Side-chain replacements in a minibinder against a diatom HPt domain

The site on this HPt domain-containing protein from Bacillariophyta posed a mixed chemical problem. Its largely helical surface set leucines and a phenylalanine beside a run of acidic residues and the amides of glutamine and asparagine. A binder had to cover nonpolar surface while leaving the neighboring polar groups with partners, whether its own atoms or water. All structures and outcomes described here were computed, with no affinity measurements behind them.

Target sequence: MSTQVIDWDEAMQQCGEDEEFLRELLGDLRDETNTQMAKMEEVIRNPTGSPFVELHRAAHVIKGAASNLMCSQLRDTALALESAATSAANAPDGATNPAVIDTVKAKFEELKNAVCLYNAHLTSLNV

Starting minibinder, 92 residues: MSEEELEELLKKLGVEDVKAGGEDSGEDEVEYGFEWFAKRLLRLRERYPHHSNIVDSFVDQLIEAYEENPDDIDLEELRELQRATMKELRSQ

Co-folded model of the target and the binder:
């Protein structure tokens, strides 16, 4: 049994049983998530300035949007990355500490997997 | 949704967000929950342009809940308000 990508019954209730509206919102979440993922991949590839702050901000956006649409896996993996990025930003040597960097990257990969599942699910819904 | 539209709605709701100084204040918009509902409100006004009074009633209830207990926002209560509002909009 696959993990439920969207709590559909609750999402429909939050949209007043307006499936067309829910489908619009799900597409918006996909677009926003893909945008934030591209930003994070660039930050990881070319870290400049405050990369952990940038990762935190991007993860925060995904977390909020996913929570509003009852997409708990997206929410939880985004929260985990946001938390790891915040801790890394606050660590005195986080930018050069391999264990801190590896933790943040591991949470990013978990989020990336959740995004892939979400996108595949929307494809199956013809969204 | 643009950050400008979100910031304007949050200002209308009386919520100060992450722009506070170097402390960890306000960065937890998820703890307040208003960002999620603010974006939904903008979409609702667009989708139900002839029933904006119902959406505005939801806004008033969000503001009232915030003013009553700004440090302890019950996200489940906000979701119940959103469900009730959507039910009312759909019954029109």

The binder met the target mainly through its second and fourth helices. Each trial made a replacement in the reference, meaning the best design up to that point, and was compared with it. A replacement was carried forward only when its variant became the new reference.

Trial 1. R83→M, in binder helix 4, came out behind the starting design in the prediction. The arginine had formed a salt bridge with target E10 and rested against target Q13. Methionine kept a long side chain but had no charge, so losing the ion pair was a plausible cause. The variant could not be placed reliably on the target, leaving its contacts unknown.

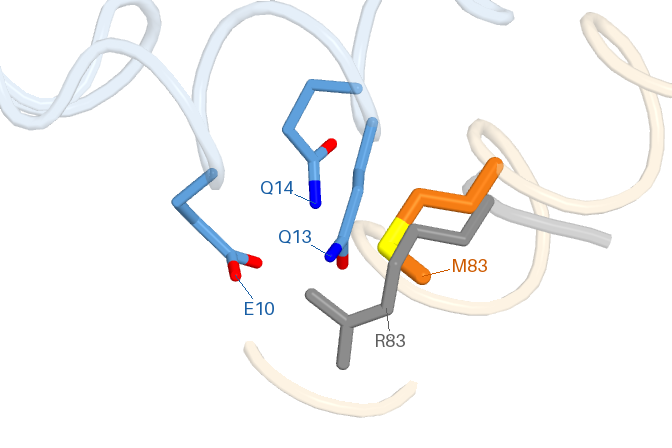
R83→M beside target E10, Q13 and Q14, with the old side chain in gray, the new one in orange and target residues in blue. In every panel, a dashed line is a polar contact in that particular model; some don't hold up in repeat predictions, and the text doesn't count them.

Trial 2. R90→F, farther along helix 4, was predicted to weaken binding. Binder R90 had lain against a target loop, donating a hydrogen bond to the backbone of G16 and pairing with the carboxylate of D18. A phenyl ring could supply neither interaction, which probably made it a poor match for this loop. No dependable binding geometry emerged.

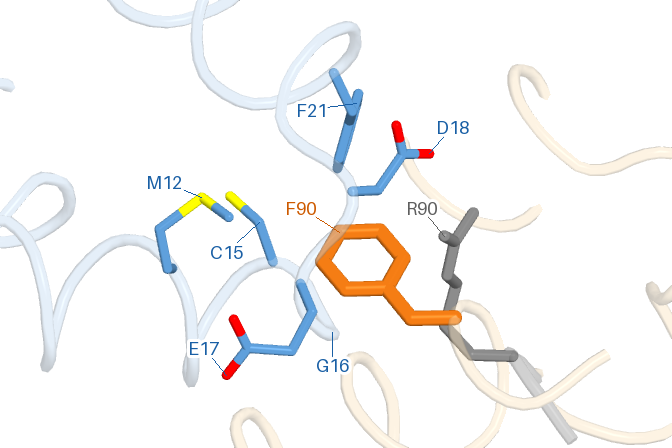
R90→F, with the variant laid onto the earlier design's pose, near target G16, E17, D18 and F21.

Trial 3. R90→Q underperformed in silico. Glutamine could in principle still donate a hydrogen bond to target G16, but it was shorter than arginine and offered target D18 no countercharge. Its placement was too uncertain to show what it did. Together with the phenylalanine result, this suggested that polarity alone was not enough here.

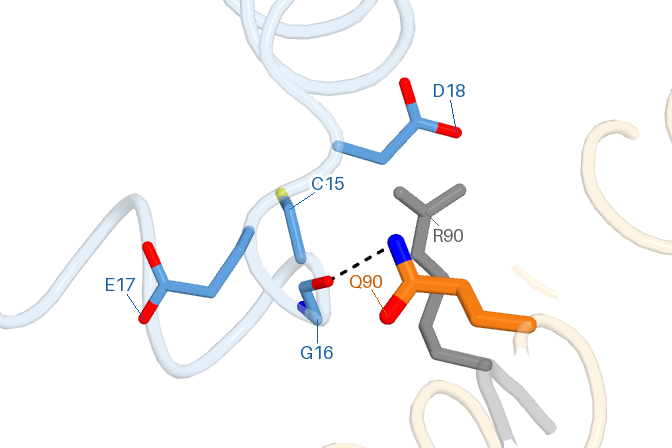
R90→Q with target C15, G16, E17 and D18.

Trial 4. R40→I, in binder helix 2, came out ahead in the prediction and became the reference. Arginine had hydrogen-bonded to the backbones of target Q14 and N68 and to the N68 side chain, while lying against target F21 and L25. Isoleucine kept only the L25 contact. Elsewhere, binder W36 gained a hydrogen bond to target N68 and contact with L69, binder R83 gained a hydrogen bond to target Q14, and binder R79 lost its bond to the target S67 backbone. A compact hydrocarbon may have suited this partly nonpolar spot better than a charge, while freeing polar partners for its neighbors.

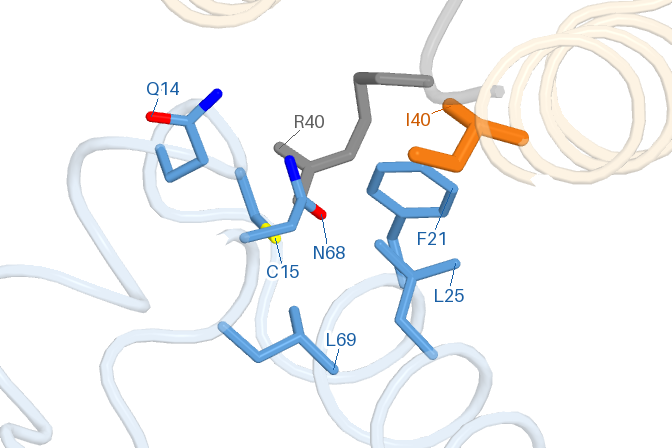
R40→I among target Q14, F21, L25, N68 and L69.

Trial 5. With L44→P in helix 2, the design fell far behind the reference in the prediction. Leucine had made nonpolar contact with the ring of target F21. Proline, lacking a backbone NH and restricting backbone rotation, may have distorted the helix as well as removing that contact. The modelled complex was too uncertain to confirm either effect.

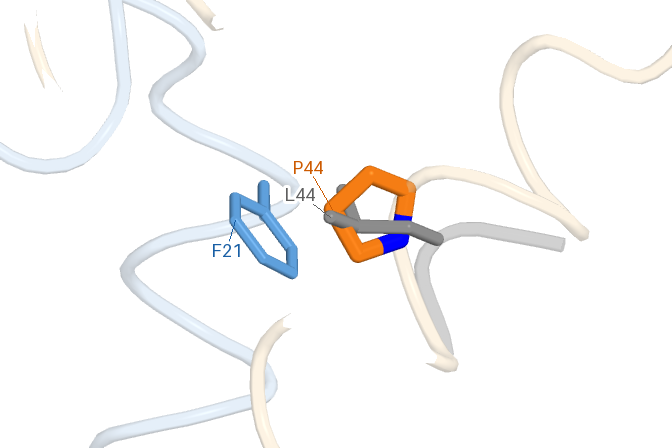
L44→P next to target F21.

Trial 6. Q82→K, in helix 4, was predicted to weaken binding. Glutamine had hydrogen-bonded to both the backbone and side chain of target Q14, whereas lysine merely leaned against that residue. The binder shifted, and despite some new packing, the hydrogen bonds from binder W36 to target N68 and from binder R83 to target Q14 disappeared. An amine that could only donate hydrogen bonds seemed a poor substitute for a well-placed amide.

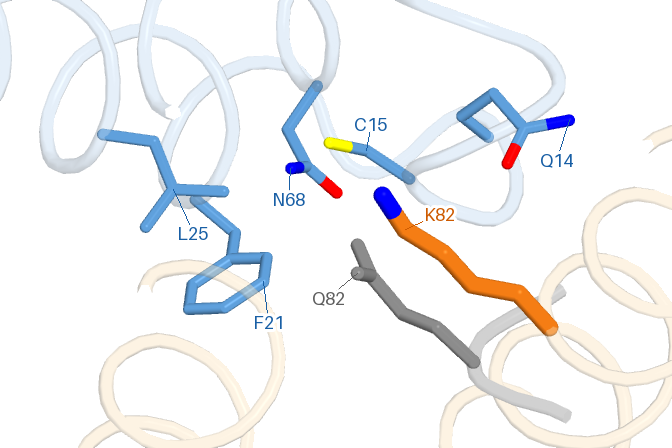
Q82→K with target Q14, C15, F21, L25 and N68.

Trial 7. R79→H, in helix 4, outperformed the reference in silico and was carried forward with I40. In the reference, arginine had contributed only a hydrogen bond from its own backbone to target Q14. Histidine retained this, settled against target Q14, S67 and N68, and hydrogen-bonded to N68. Binder W36 also gained contact with target L25. The compact polar ring apparently fitted this amide-rich patch better than the long, flexible arginine.

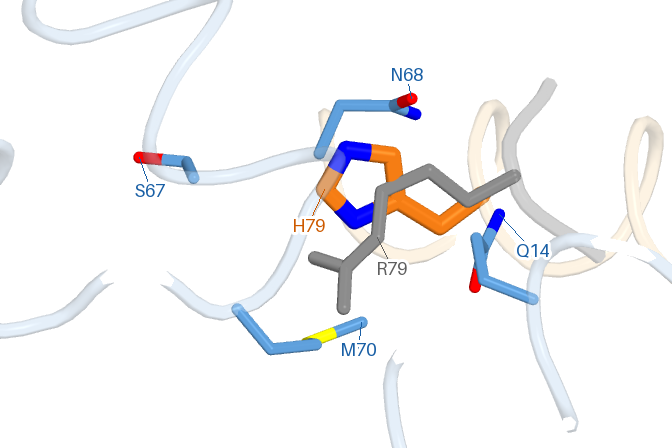
R79→H among target Q14, S67, N68 and M70.

Trial 8. W36→M, in helix 2, underperformed by a wide margin in silico. The indole had spanned target L25, D28, L29, A65, N68 and L69 and donated a hydrogen bond to N68. Methionine lost that bond and no longer reached L25 or D28. Binder Q82 also let go of target Q14, and binder E35 came near the like charge of target E32. The patch appeared to need more breadth than a slender thioether offered.

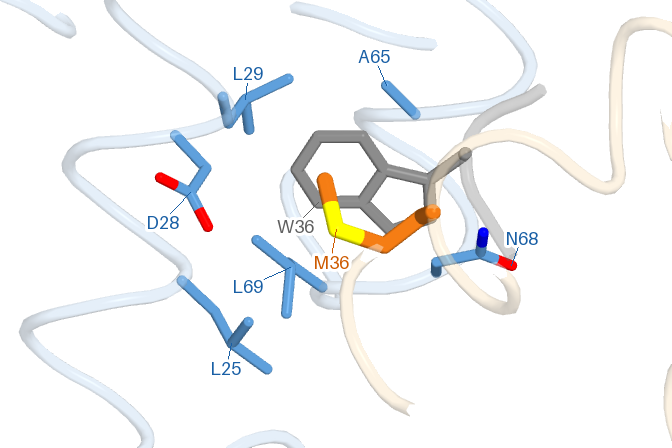
W36→M surrounded by target L25, D28, L29, A65, N68 and L69.

Trial 9. M86→A, in helix 4, was predicted to weaken binding greatly. Methionine had covered target C15, G16 and F21, while alanine only grazed target Q14, C15 and G16. Binder W36 lost its hydrogen bond to target N68. New contacts, including a salt bridge from binder K39 to target D28, did not compensate, probably because a methyl group left the space beside F21 poorly filled.

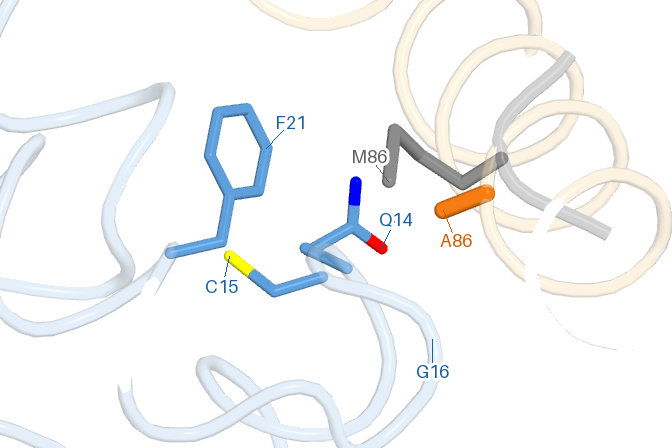
M86→A with target Q14, C15, G16 and F21.

Trial 10. R90→L came out far behind in the prediction. Leucine still touched target G16, but the hydrogen bond to that backbone was gone, along with the salt bridge and packing at target D18. Contacts elsewhere were unchanged, which pointed to arginine's local interactions with the loop as the source of its advantage.

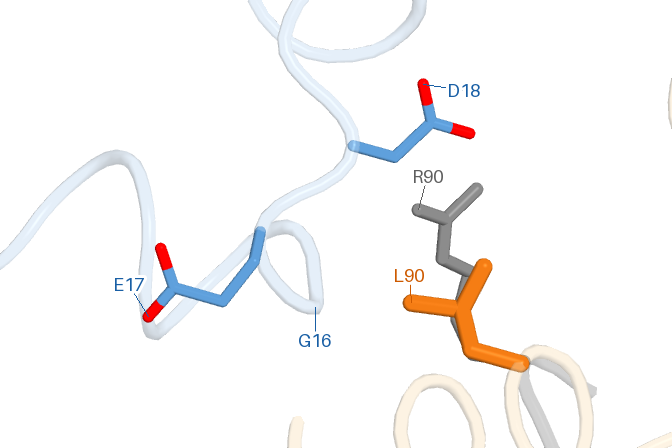
R90→L beside target G16, E17 and D18.

Trial 11. The R83→A variant underperformed heavily in silico. In this reference, arginine lay along target Q13 and Q14 and hydrogen-bonded to Q14, whereas alanine kept only a packing contact with Q14. Binder Q82 also lost its hold on Q14, and binder W36 its hydrogen bond to target N68. The long side chain therefore seemed to steady a wider polar network.

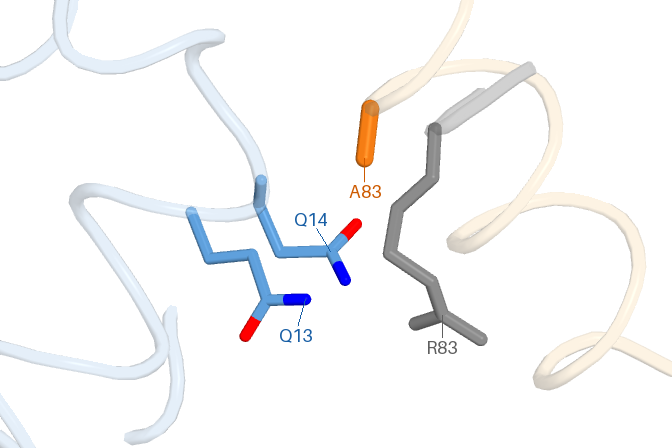
R83→A beside target Q13 and Q14.

Trial 12. For L44→N, the prediction was much weaker binding. Asparagine was close to leucine in size, but put a polar amide where hydrocarbon had met target F21. The variant had no trustworthy placement from which to read new contacts. Loss of the nonpolar match was a reasonable inference, perhaps compounded by asparagine's lower tendency to form helices.

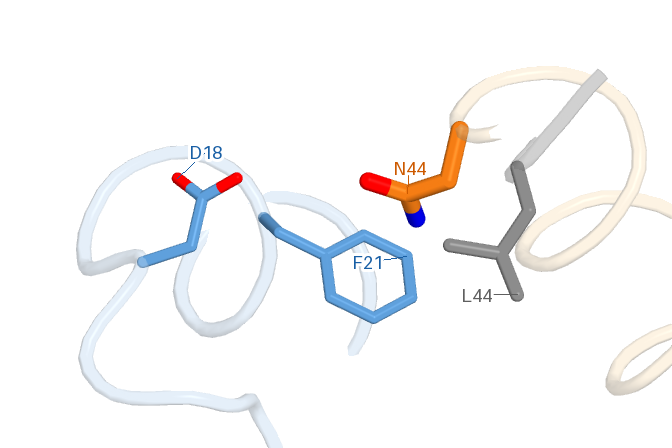
L44→N, with the variant laid onto the earlier design's pose, near target D18 and F21.

Trial 13. E31→S, in helix 2, came out about level in the prediction, and the reference stayed as it was. Glutamate had hydrogen-bonded to target H60, while serine made no persistent contact with the target. That bond apparently added little, as often happens when water can serve both partners equally well.

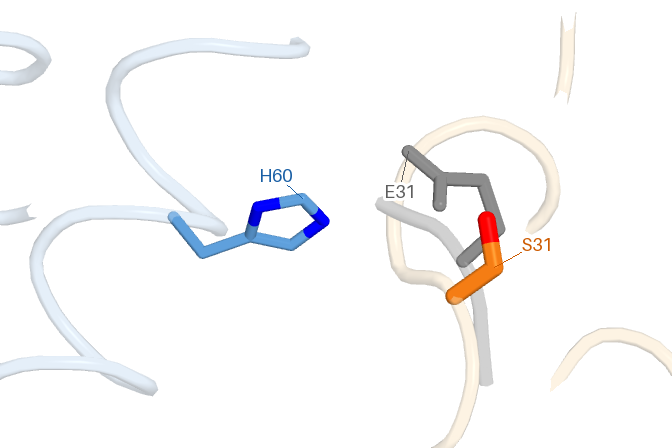
E31→S near target H60.

Trial 14. R90→K underperformed the reference in silico. Lysine preserved the positive charge and touched target G16, yet formed neither the hydrogen bond to its backbone nor the salt bridge with target D18. Binder R83 also lost contact with target Q13. Taken with the other replacements at binder position 90, this suggested that the loop favored arginine's reach and flat guanidinium group over charge alone.

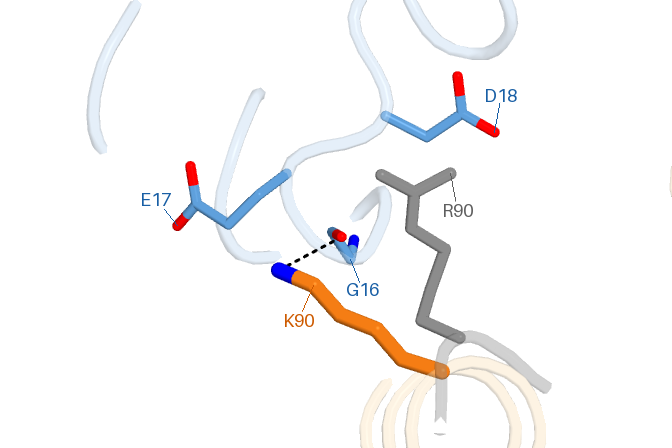
R90→K with target G16, E17 and D18.

Trial 15. L44→F was predicted to weaken binding sharply. Phenylalanine kept the contact with target F21 and added target C15, but the binder moved. Binder W36 lost its contact with target L25 and its hydrogen bond to N68, although binder R83 gained a salt bridge with target E10. The larger ring probably pushed the interface out of register, so size seemed to matter here as well as nonpolar character.

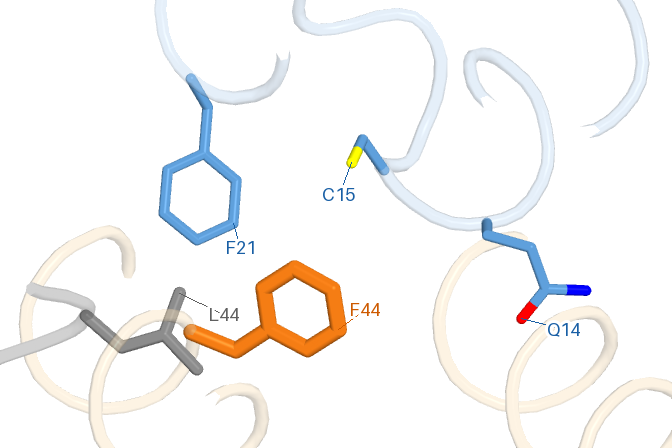
L44→F beside target Q14, C15 and F21.

Trial 16. Q82→N left the design far behind in the prediction. In the reference, glutamine hydrogen-bonded to target N68 and to the backbone and side chain of target Q14. Asparagine offered the same amide on a chain shorter by a methylene, and may have been unable to reach these partners. With the variant's position unresolved, this remained an inference.

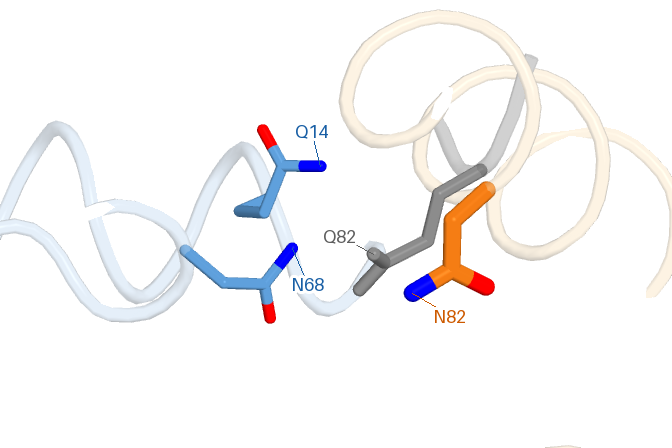
Q82→N, with the variant laid onto the earlier design's pose, near target Q14 and N68.

Trial 17. Y32→A, in helix 2, was predicted to strengthen binding, and it joined I40 and H79 in the reference. Tyrosine had only brushed target V61, G64 and A65, and alanine remained in marginal contact with V61. The contacts did not explain the gain. One possibility was that a small, helix-favoring residue served better than a bulky ring that did little at the interface.

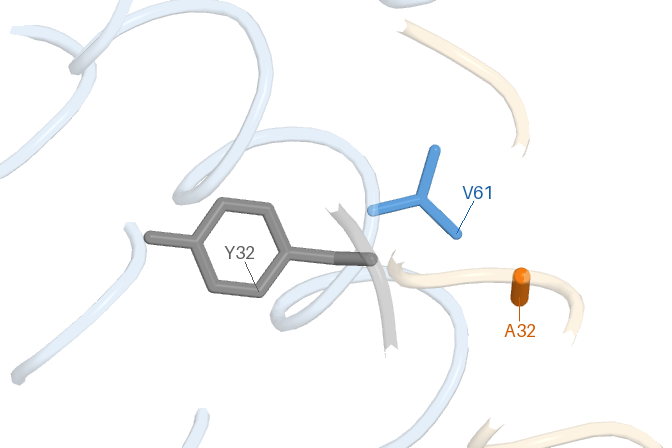
Y32→A, with the old binder laid onto the new pose, near target V61.

Trial 18. R83→F came out far behind the reference in the prediction. The ring stayed against target Q13 but lost arginine's packing and hydrogen bond at target Q14. Binder Q82 also lost a hydrogen bond to Q14, while binder W36 and H79 parted from target L25 and S67, respectively. As with methionine and alanine, a nonpolar side chain seemed unable to do this position's polar work.

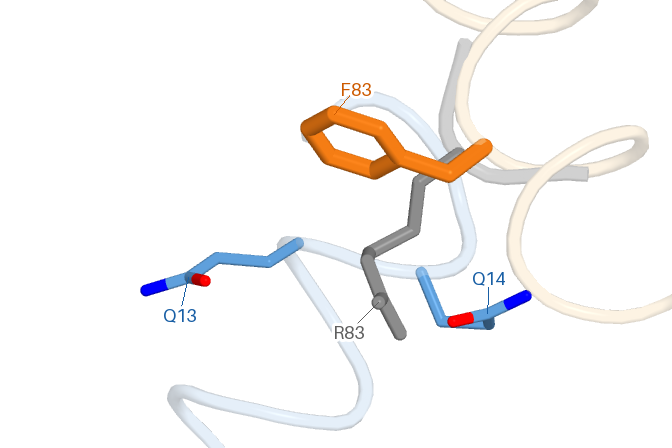
R83→F with target Q13 and Q14.

Trial 19. W36→F underperformed markedly in silico. Phenylalanine still met target D28, L29, A65, N68 and L69, but missed L25 and had no ring NH to offer N68. The binder shifted, and its H79 lost packing against target S67 and N68 while its Q82 lost a hydrogen bond to target Q14. Alongside the methionine result, this suggested that the indole's size, its donor group or both were important.

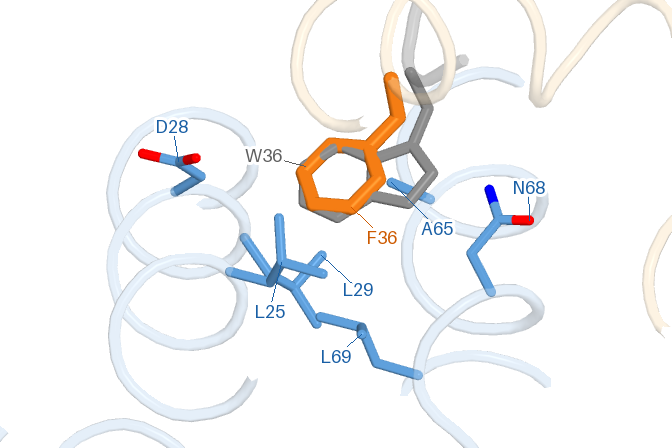
W36→F among target L25, D28, L29, A65, N68 and L69.

The best design overall was the reference established in trial 17. It carried Y32→A/R40→I/R79→H, came out far ahead of the starting design in the prediction, and had a confidently modelled interface.

Final sequence: MSEEELEELLKKLGVEDVKAGGEDSGEDEVEAGFEWFAKILLRLRERYPHHSNIVDSFVDQLIEAYEENPDDIDLEELHELQRATMKELRSQ

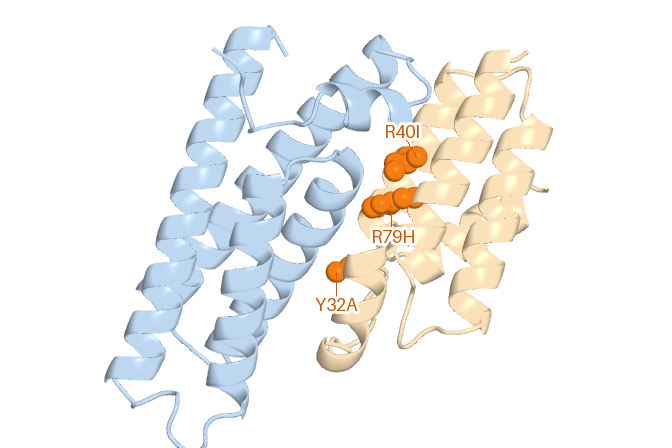
The whole final complex, with the target in pale blue, the binder in pale orange and the side chains that differ from the start as orange spheres.

On this target, the predictions favored closely fitted nonpolar side chains bordered by specific polar ones. Binder W36 covered the patch around target L25, L29, A65 and L69 while hydrogen-bonding to N68, with binder I40 beside it on L25. Binder L44 and M86 covered target F21. Around target Q14 and N68, the preferred binder residues were a compact histidine at 79, a glutamine at 82 and an arginine at 83. The target loop at G16 and D18 was best served by arginine at binder position 90. Binder K39, R43 and R47 formed salt bridges along the target's acidic stretch from D18 to E32, though no trial tested them.

The predictions also favored alanine over tyrosine at binder position 32 and tolerated serine at 31. They argued against shrinking binder W36, Q82 or M86, against arginine at 40 or lysine at 82, and against proline, a polar amide or a larger ring at 44. They likewise disfavored nonpolar residues at 83 and 90, and at 90 even glutamine or lysine fell short of arginine.